# An antibody Fv against CD209 antigen-like protein C

## The starting design

The starting design is an antibody Fv whose heavy chain (HC) and light chain (LC) sit on a mostly loop-built surface of CD209 antigen-like protein C from Cyprinoidei.

Target: MNWSDSRKYCRDRGADLVTIKNIDKQKFISSFVKEIVWIGLSDIENEGKMKWVDESSPKQEFWAGGEPSNTGGNEDCVELIPSYDILKNWNNISCSVKKRGICEK

Starting design: VH: EVKLDETGGGLVQPGRPMKLSCVASGFDFDDSWMNWVRQSPEKGLEWVAQIDNKNYNYETYYSDSVKGRFTISRDDSKSSVYLQMNNLRAEDMGIYYCTSNLSSKSYWGQGTLVTVSA VL: DVVMTQTPLSLPVSLGDQASISCRSSQSDLNNPYFKFLHWYLQKPGQSPKLLIYKVSNRASGVPDRFSGSGSGTDFTLKISRVEAEDLGVYFCSQYFKDVYTFGGGTKLEIK

A model of the two together, with the target as the first chain:
Amino acid sequence: MNWSDSRKYCRDRGADLVTIKNIDKQKFISSFVKEIVWIGLSDIENEGKMKWVDESSPKQEFWAGGEPSNTGGNEDCVELIPSYDILKNWNNISCSVKKRGICEK
Amino acid sequence: EVKLDETGGGLVQPGRPMKLSCVASGFDFDDSWMNWVRQSPEKGLEWVAQIDNKNYNYETYYSDSVKGRFTISRDDSKSSVYLQMNNLRAEDMGIYYCTSNLSSKSYWGQGTLVTVSA
Amino acid sequence: DVVMTQTPLSLPVSLGDQASISCRSSQSDLNNPYFKFLHWYLQKPGQSPKLLIYKVSNRASGVPDRFSGSGSGTDFTLKISRVEAEDLGVYFCSQYFKDVYTFGGGTKLEIK
Repeated sequence: MNWSDSRKYCRDRGADLVTIKNIDKQKFISSFVKEIVWIGLSDIENEGKMKWVDESSPKQEFWAGGEPSNTGGNEDCVELIPSYDILKNWNNISCSVKKRGICEK
Repeated sequence: EVKLDETGGGLVQPGRPMKLSCVASGFDFDDSWMNWVRQSPEKGLEWVAQIDNKNYNYETYYSDSVKGRFTISRDDSKSSVYLQMNNLRAEDMGIYYCTSNLSSKSYWGQGTLVTVSA
Repeated sequence: DVVMTQTPLSLPVSLGDQASISCRSSQSDLNNPYFKFLHWYLQKPGQSPKLLIYKVSNRASGVPDRFSGSGSGTDFTLKISRVEAEDLGVYFCSQYFKDVYTFGGGTKLEIK
């Protein structure tokens, strides 16, 4: 599923895509997932400004080295890559890419 | 206009130290991952070191060829990154570039030449 | 550690030709997602390297659409559909892997 479909899947079940706002949760999610997943962070609403699905701005961030990248005006969504360094494993990529999302109530 | 201005290169004898500096402007230096990359005719481009931004506690990373001899640092108040090079060897000779991020926001300076000669 | 191998080392062309440059990573784990952080740089004569393609296939700002990148796993390709004089120089690929960046040895695009 793309990011939007993944979010819809979560919302249809009374949840939303996961937010990760502290190091303890980042460690838990990174250790829990076994594949690359969507998390609830994107710049869909405002190009270049990442926002969590709860409309909050990220404070603590866990980007892979050199990220986030500049996409030239395309909407970007954030994936978590569990095989990377547990504190540096976020990557921004086109929201149209298909992968699983992690839901959170 | 993005600008990265490296200085401090020159001729140095083997075993001696040298310090490179880079002053940046025209981009968000404080949120950038800063790097040194060197270039020689024999080895081409080689990544040397990275320093993370404040949000990642300025952690540093080095290639195996320079670990223990080189130290990368930064001063965000001066938009500057530095490379302290100790115990220089002939294989360290080349053009040293200051770079940002090494991804879609990759900016490169014009380089400063380091010559290591007896 | 990762070694990036570029072929050919030198690519002589006539203006208007198509050119193709290969970059191969020494990592063999096809499930390793680090292959996504493959970038291409062009160094024109007398200049510093400049980003051309990032994350396999995305053109950097101001890069003409005659440049395209592709690949997956360990094999990546940069294509130029119609070589122009401004395209001459040395092309480098790079890969990020666990806080380490590795560059390919370079491919010199030059006139026959």

Numbering runs sequentially along each chain, not by an antibody scheme. Binder residues are marked HC or LC, and unmarked residues belong to the target. All structures and binding changes here are computational predictions, unconfirmed by measurement.

HC Trp33 lies over Gly65 and Gly66, while HC Asp52, HC Tyr61 and LC Asp99 surround Lys88. LC Phe37 rests against Glu67, Ile81, Tyr84 and Asn91, and LC Lys36 and LC Lys55 form salt bridges with Glu79 and Glu67, respectively. Each step mutates the best design so far, the incumbent.

## The light chain around Glu67 and Asp85

Step 1. What does LC F37K do?

Result: The variant is predicted to bind far worse, with no reliable placement on the target. Lysine might seem to suit nearby Glu67, but it probably cannot replace a flat ring against Ile81 and Tyr84.

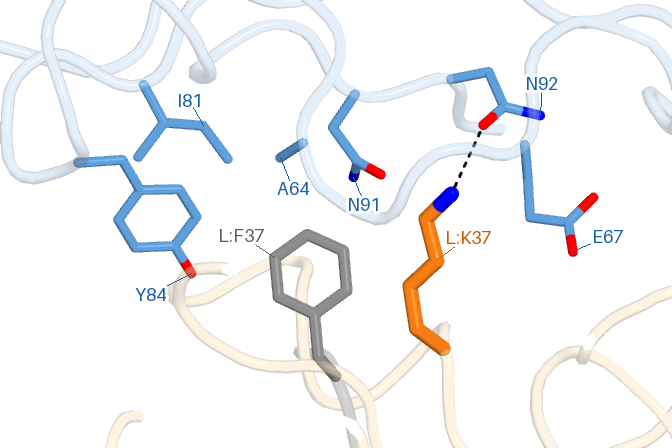
LC F37K near Glu67, Ile81, Tyr84 and Asn91, with the old side chain gray, the new one orange and target residues blue. Throughout, dashed lines are the polar contacts of just the one model drawn; only those that persist from model to model count as bonds in the text.

Step 2. How does HC S103G + LC P33G + LC K55F fare?

Result: Predicted binding is much worse, and the pose is uncertain. Phenylalanine cannot reproduce LC Lys55's salt bridge or its hydrogen bonds to Ser69, Asn91 and Asn92. The glycines may also loosen their loops, so the cause is not isolated.

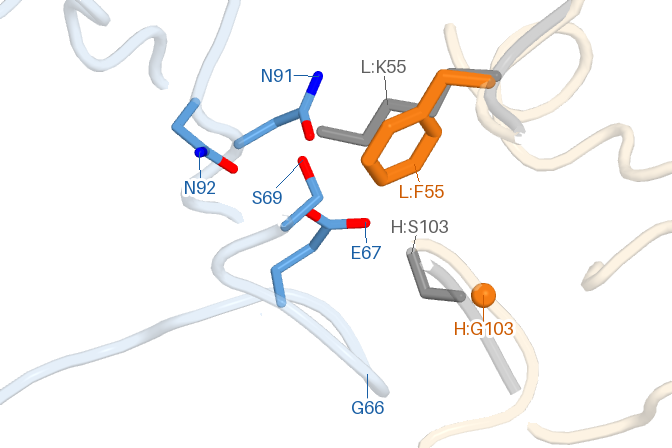
LC K55F and HC S103G laid onto the earlier pose, near Gly66, Glu67, Ser69 and Asn91.

Step 3. What follows from LC D99S?

Result: This design is predicted to bind better and becomes the incumbent. The CDR3 aspartate paired with Lys88 but sat close to the like charge of Asp85. Serine hydrogen-bonds to both, so relief from repulsion apparently outweighs the lost salt bridge.

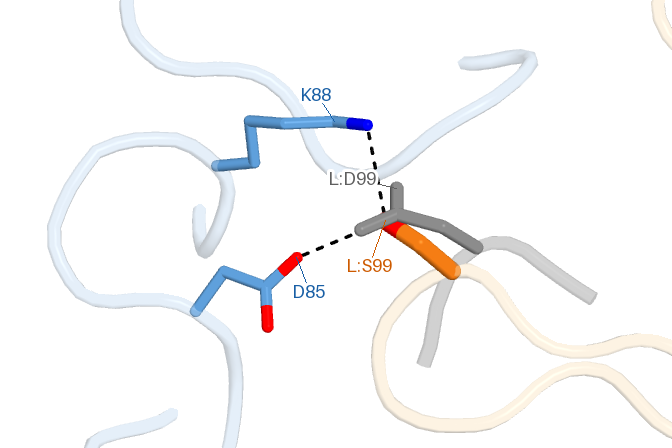
LC D99S beside Asp85 and Lys88.

## The Ser69–Thr71 loop and Tyr84

Step 4. What about HC N101A + LC D29S + LC P33Q + LC Y54F?

Result: The model predicts better binding, and all four mutations carry forward. Framework residue LC Phe54 gives up tyrosine's hydrogen bond to the Asn70 backbone but extends its contact to Thr71. LC Gln33 loses proline's hold on Ile81 and Tyr84, and the other two positions have little or no contact. These changes do not clearly explain the gain.

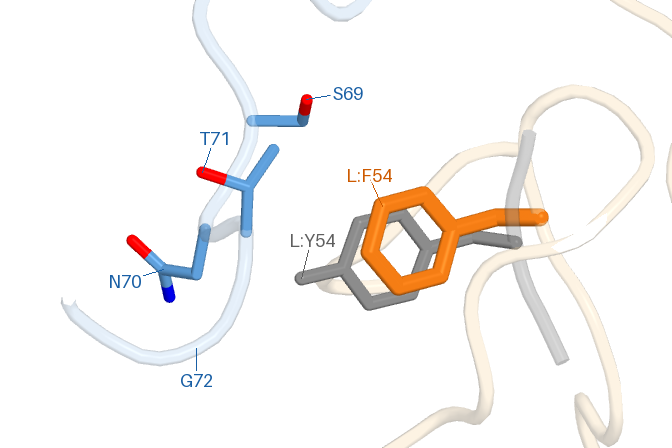
LC Y54F beside Ser69, Asn70 and Thr71.

Step 5. How does the interface take LC F35L + LC F54L + LC K55Y?

Result: The variant is expected to bind far worse, in a shifted pose. Neither leucine holds a steady contact. LC Tyr55 hydrogen-bonds to Glu67 but lacks the charge and the links to Asn91 and Asn92, and LC Lys36 loses its salt bridge to Glu79.

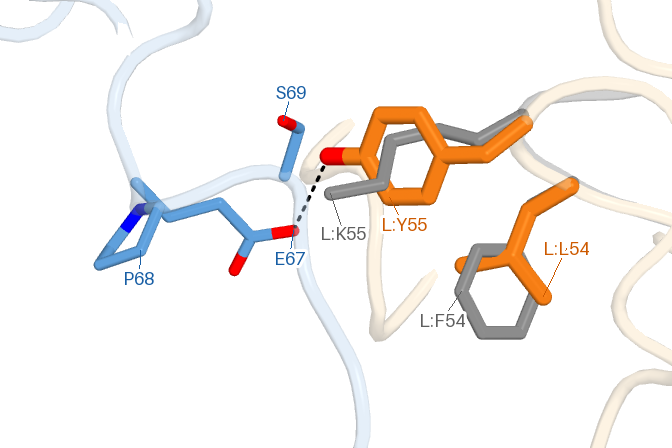
LC K55Y and LC F54L near Glu67, Pro68 and Ser69, with the old binder laid onto the new pose.

Step 6. What comes of HC N55Q + LC Y34S + LC F35G?

Result: Binding is predicted to be better, making this the incumbent. The longer HC Gln55 reaches Glu61 with a hydrogen bond, and the LC Ser34 backbone bonds to Tyr84. LC Leu30 now meets Ser83, and LC Gln33 engages Ile36 and the Lys34 backbone. Shedding two bulky rings may let LC CDR1 settle closer, although no mutation can be credited alone.

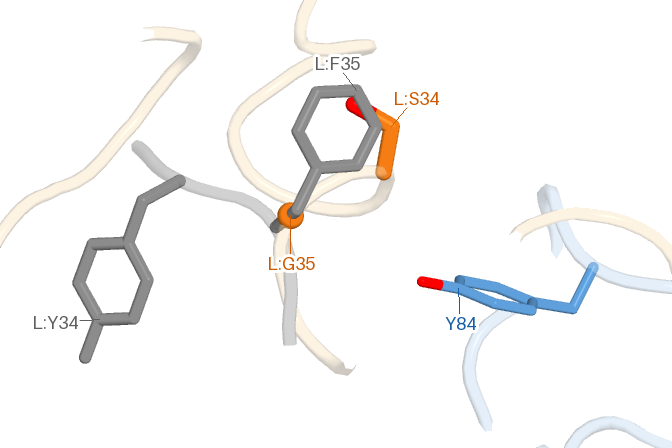
LC Y34S and LC F35G near Tyr84, with the old binder laid onto the new pose.

## The Ala64–Gly66 stretch

Step 7. What is the effect of HC W33E + LC F54P + LC Y96P + LC K98Y?

Result: Far worse binding is predicted, with no dependable pose. HC Trp33 and LC Tyr96 both covered Ala64 and Gly65, where the target's minimal side chains let rings approach the backbone. Losing that cover is a plausible cause, as is distortion by the prolines.

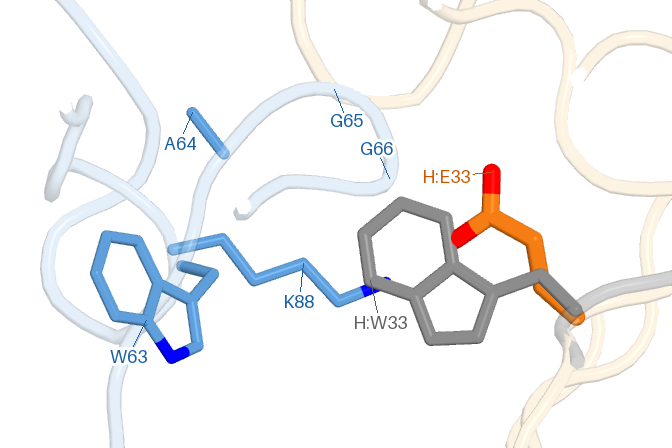
HC W33E laid onto the earlier pose, near Ala64, Gly65, Gly66 and Lys88.

Step 8. And HC Y56F + LC K55L + LC Y96R?

Result: This variant is predicted to bind much worse and cannot be placed with confidence. It removes the HC Tyr56 hydroxyl that bonded to the Trp63 backbone, strips the charge facing Glu67, and puts arginine near positively charged Lys88. Any of these could contribute.

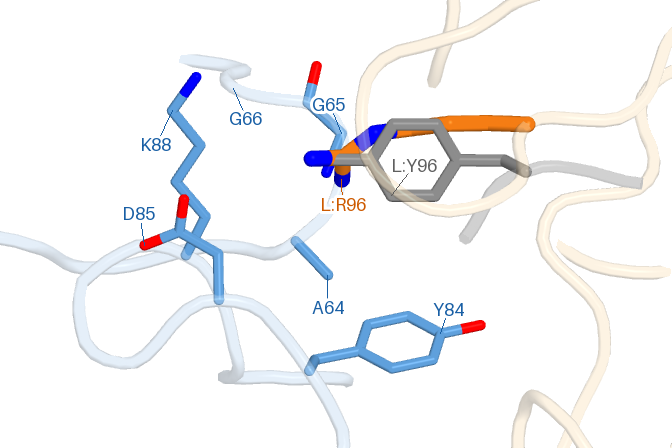
LC Y96R near Ala64, Gly65, Tyr84 and Lys88.

Step 9. What happens with LC S34T + LC G35L + LC F37Y + LC Y96F?

Result: Predicted binding is far worse, and no trustworthy complex emerges. Both aromatic positions keep their rings, but one gains a hydroxyl and the other loses one. That, or added bulk at LC 34 and 35, may disturb the fit around Tyr84.

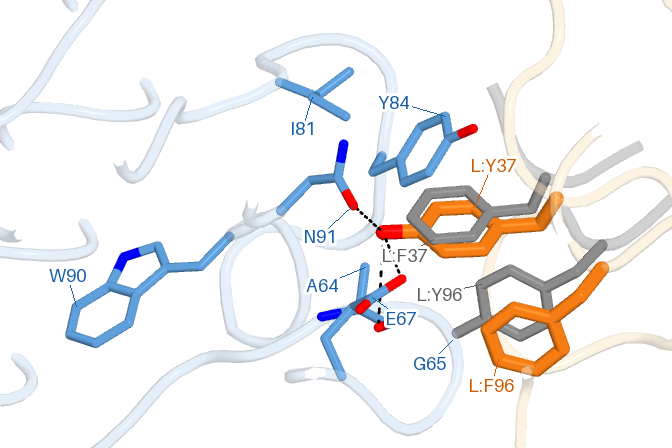
LC F37Y and LC Y96F near Ala64, Gly65, Glu67 and Tyr84.

Step 10. Where does HC S103Y + HC S104G + LC L30N + LC F37L lead?

Result: The design is expected to bind far worse. LC Leu37 keeps Glu67 and Tyr84 but misses Ala64, Gly65 and Asn91, which the ring reached. LC Asn30 leaves Ser83, and HC Gly104 only grazes Ser69. New backbone hydrogen bonds from HC Tyr103 to Gly66 and Pro68 apparently cannot compensate.

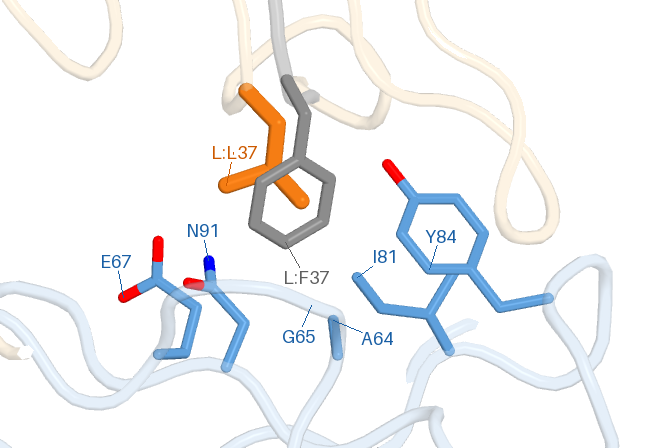
LC F37L among Ala64, Gly65, Glu67, Tyr84 and Asn91.

## The light chain's CDR2 and CDR3

Step 11. What does LC F54Q + LC K55T + LC N58Q + LC F97L change?

Result: The prediction is much worse binding, in a shifted pose. The new residues at LC 54, 55 and 58 all lose steady contact, giving up the Thr71 packing and the network around Glu67. Threonine is short and uncharged, which probably matters here. LC Leu97 keeps Tyr84 but loses Ser83.

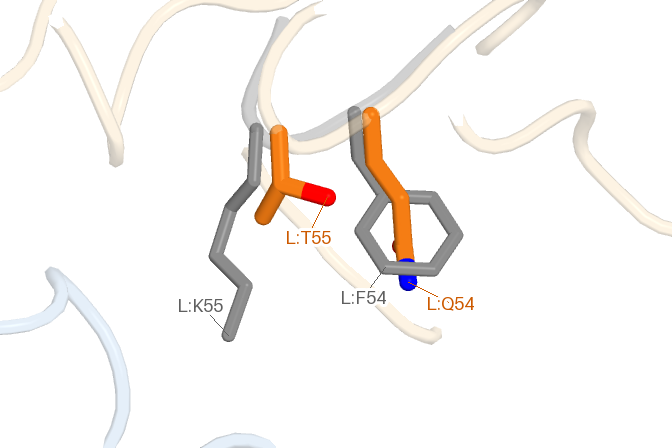
LC K55T and LC F54Q with the old binder laid onto the new pose, and no target residue close enough to draw.

Step 12. How does LC Y96H compare?

Result: It is predicted to bind worse. Histidine stays against Gly65 and hydrogen-bonds to its backbone, but no longer lies against Ala64 or Tyr84, keeping only a backbone bond to the latter. The smaller ring seems to fill this space less well.

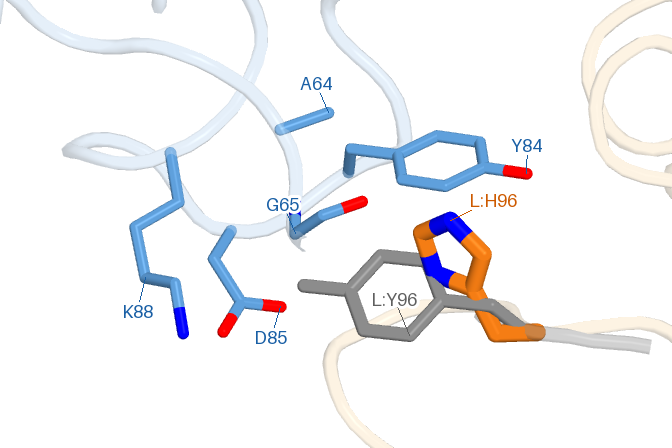
LC Y96H near Ala64, Gly65 and Tyr84.

## The contacts at Glu61 and Ile81–Asp85

Step 13. What results from HC Q55N + LC Q33P + LC S99D?

Result: These returns to starting residues are predicted to bind far worse. HC Asn55 falls short of Glu61, and LC Asp99 regains its Lys88 salt bridge along with the repulsion from Asp85. LC Pro33 loses glutamine's contacts with Lys34, Ile36 and Ile81 through Tyr84, consistent with its lack of hydrogen-bond donors.

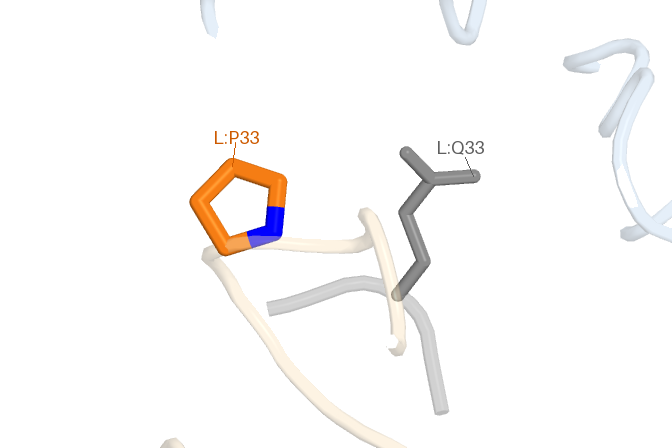
LC Q33P with the old binder laid onto the new pose, and no target residue close enough to draw.

Step 14. What does HC Y56Q + LC N58A + LC Y96V bring?

Result: Computed binding is much worse. HC Gln56 preserves the bond to the Trp63 backbone but leaves Lys88, which also loses its hydrogen bond from HC Tyr61. LC Ala58 no longer reaches Thr71, and LC Val96 only brushes Gly65 and Tyr84. Smaller side chains appear to leave the surface underfilled.

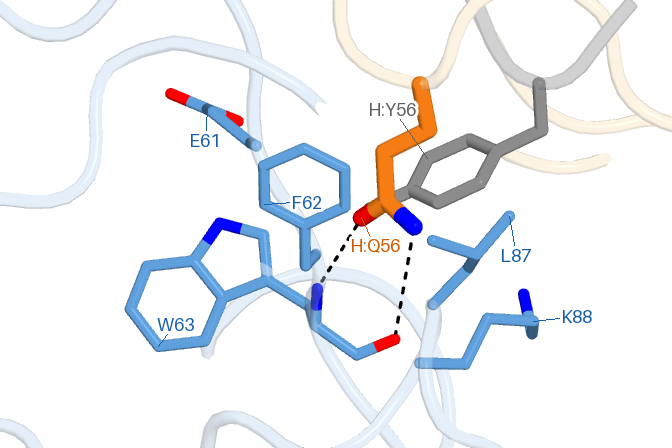
HC Y56Q near Glu61, Phe62, Trp63 and Lys88.

## The loops around Tyr84

Step 15. How does LC Q33P + LC S34Y + LC K36P + LC F37Y perform?

Result: It is predicted to bind far worse, without a credible pose. The prolines remove the LC Gln33 side-chain hydrogen bonds and the charge that paired with Glu79. They may also reshape CDR1, but the four effects cannot be separated.

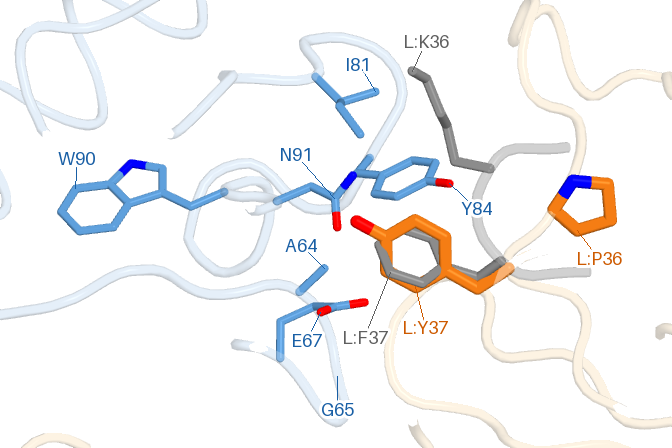
LC F37Y and LC K36P near Glu67, Ile81, Tyr84 and Asn91.

Step 16. What about LC G35I + LC N58Y + LC F97N?

Result: Much worse binding is expected. LC Tyr58 keeps the Thr71 contact, but LC Asn97 only skims Tyr84, where phenylalanine covered both it and Ser83. LC Ile35 makes no steady contact, and LC Leu30 and LC Gln33 lose some of theirs, suggesting a disturbed CDR1.

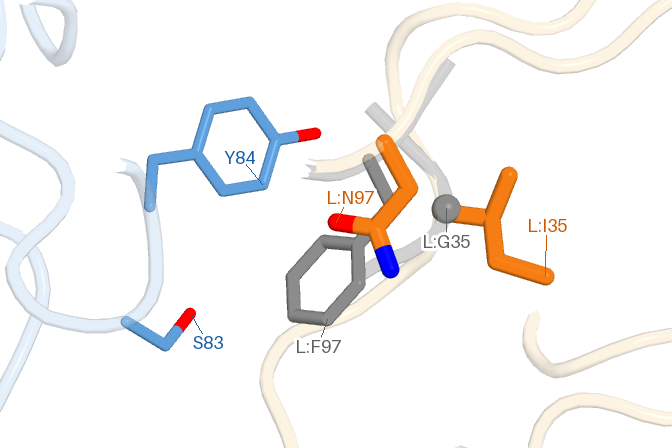
LC F97N and LC G35I near Ser83 and Tyr84.

Step 17. What is the outcome of LC Y96L?

Result: The variant is predicted to bind far worse. Leucine touches Gly65 and makes a backbone bond to Tyr84, but loses tyrosine's packing against Ala64 and Tyr84. HC Trp33 also loses Gly66. Together with step 12, this suggests that a large flat ring matters more than hydrophobicity alone.

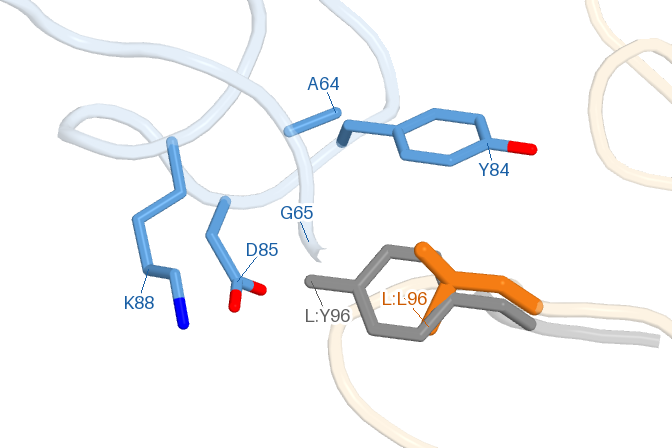
LC Y96L near Ala64, Gly65 and Tyr84.

## The complex as a whole

The best design is the incumbent from step 6, which carries HC N55Q + HC N101A + LC D29S + LC P33Q + LC Y34S + LC F35G + LC Y54F + LC D99S. It is predicted to bind far better than the start, with a confidently modelled interface.

Final design: VH: EVKLDETGGGLVQPGRPMKLSCVASGFDFDDSWMNWVRQSPEKGLEWVAQIDNKQYNYETYYSDSVKGRFTISRDDSKSSVYLQMNNLRAEDMGIYYCTSALSSKSYWGQGTLVTVSA VL: DVVMTQTPLSLPVSLGDQASISCRSSQSSLNNQSGKFLHWYLQKPGQSPKLLIFKVSNRASGVPDRFSGSGSGTDFTLKISRVEAEDLGVYFCSQYFKSVYTFGGGTKLEIK

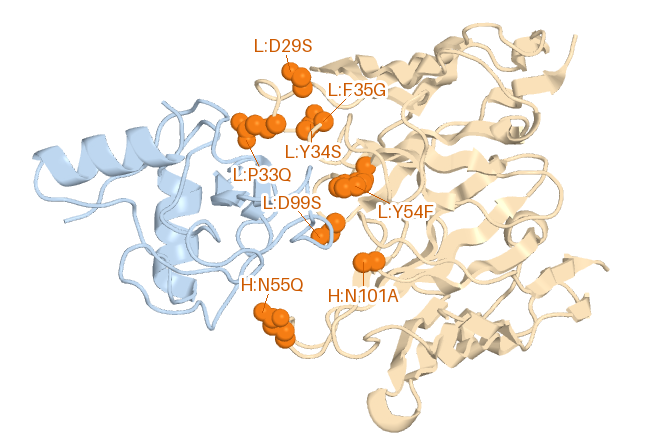
The final complex, with the target pale blue, the binder pale orange and side chains that differ from the start as orange spheres.

## What this target wants

The predictions favor aromatic rings over Ala64–Gly66 and against Tyr84. Single mutations support LC Phe37 and LC Tyr96, while HC Trp33 and LC Phe97 are supported only by combined changes. At LC 99, they favor a small, neutral hydrogen-bonding residue over an acid beside Asp85.

With less certainty, they favor lysines at LC 55 and LC 36 for Glu67 and Glu79, and glutamines at LC 33 and HC 55 to reach Ser83 and Glu61. Small residues suit LC 34 and 35, and phenylalanine suits LC 54 beside Thr71. HC Asp52, HC Tyr56 and HC Tyr61 hold Lys88 in the model, although only HC Tyr56 is varied.

The predictions argue against shrinking the central rings, removing the charge at LC 55, and adding bulk or new prolines to the light chain's CDR1.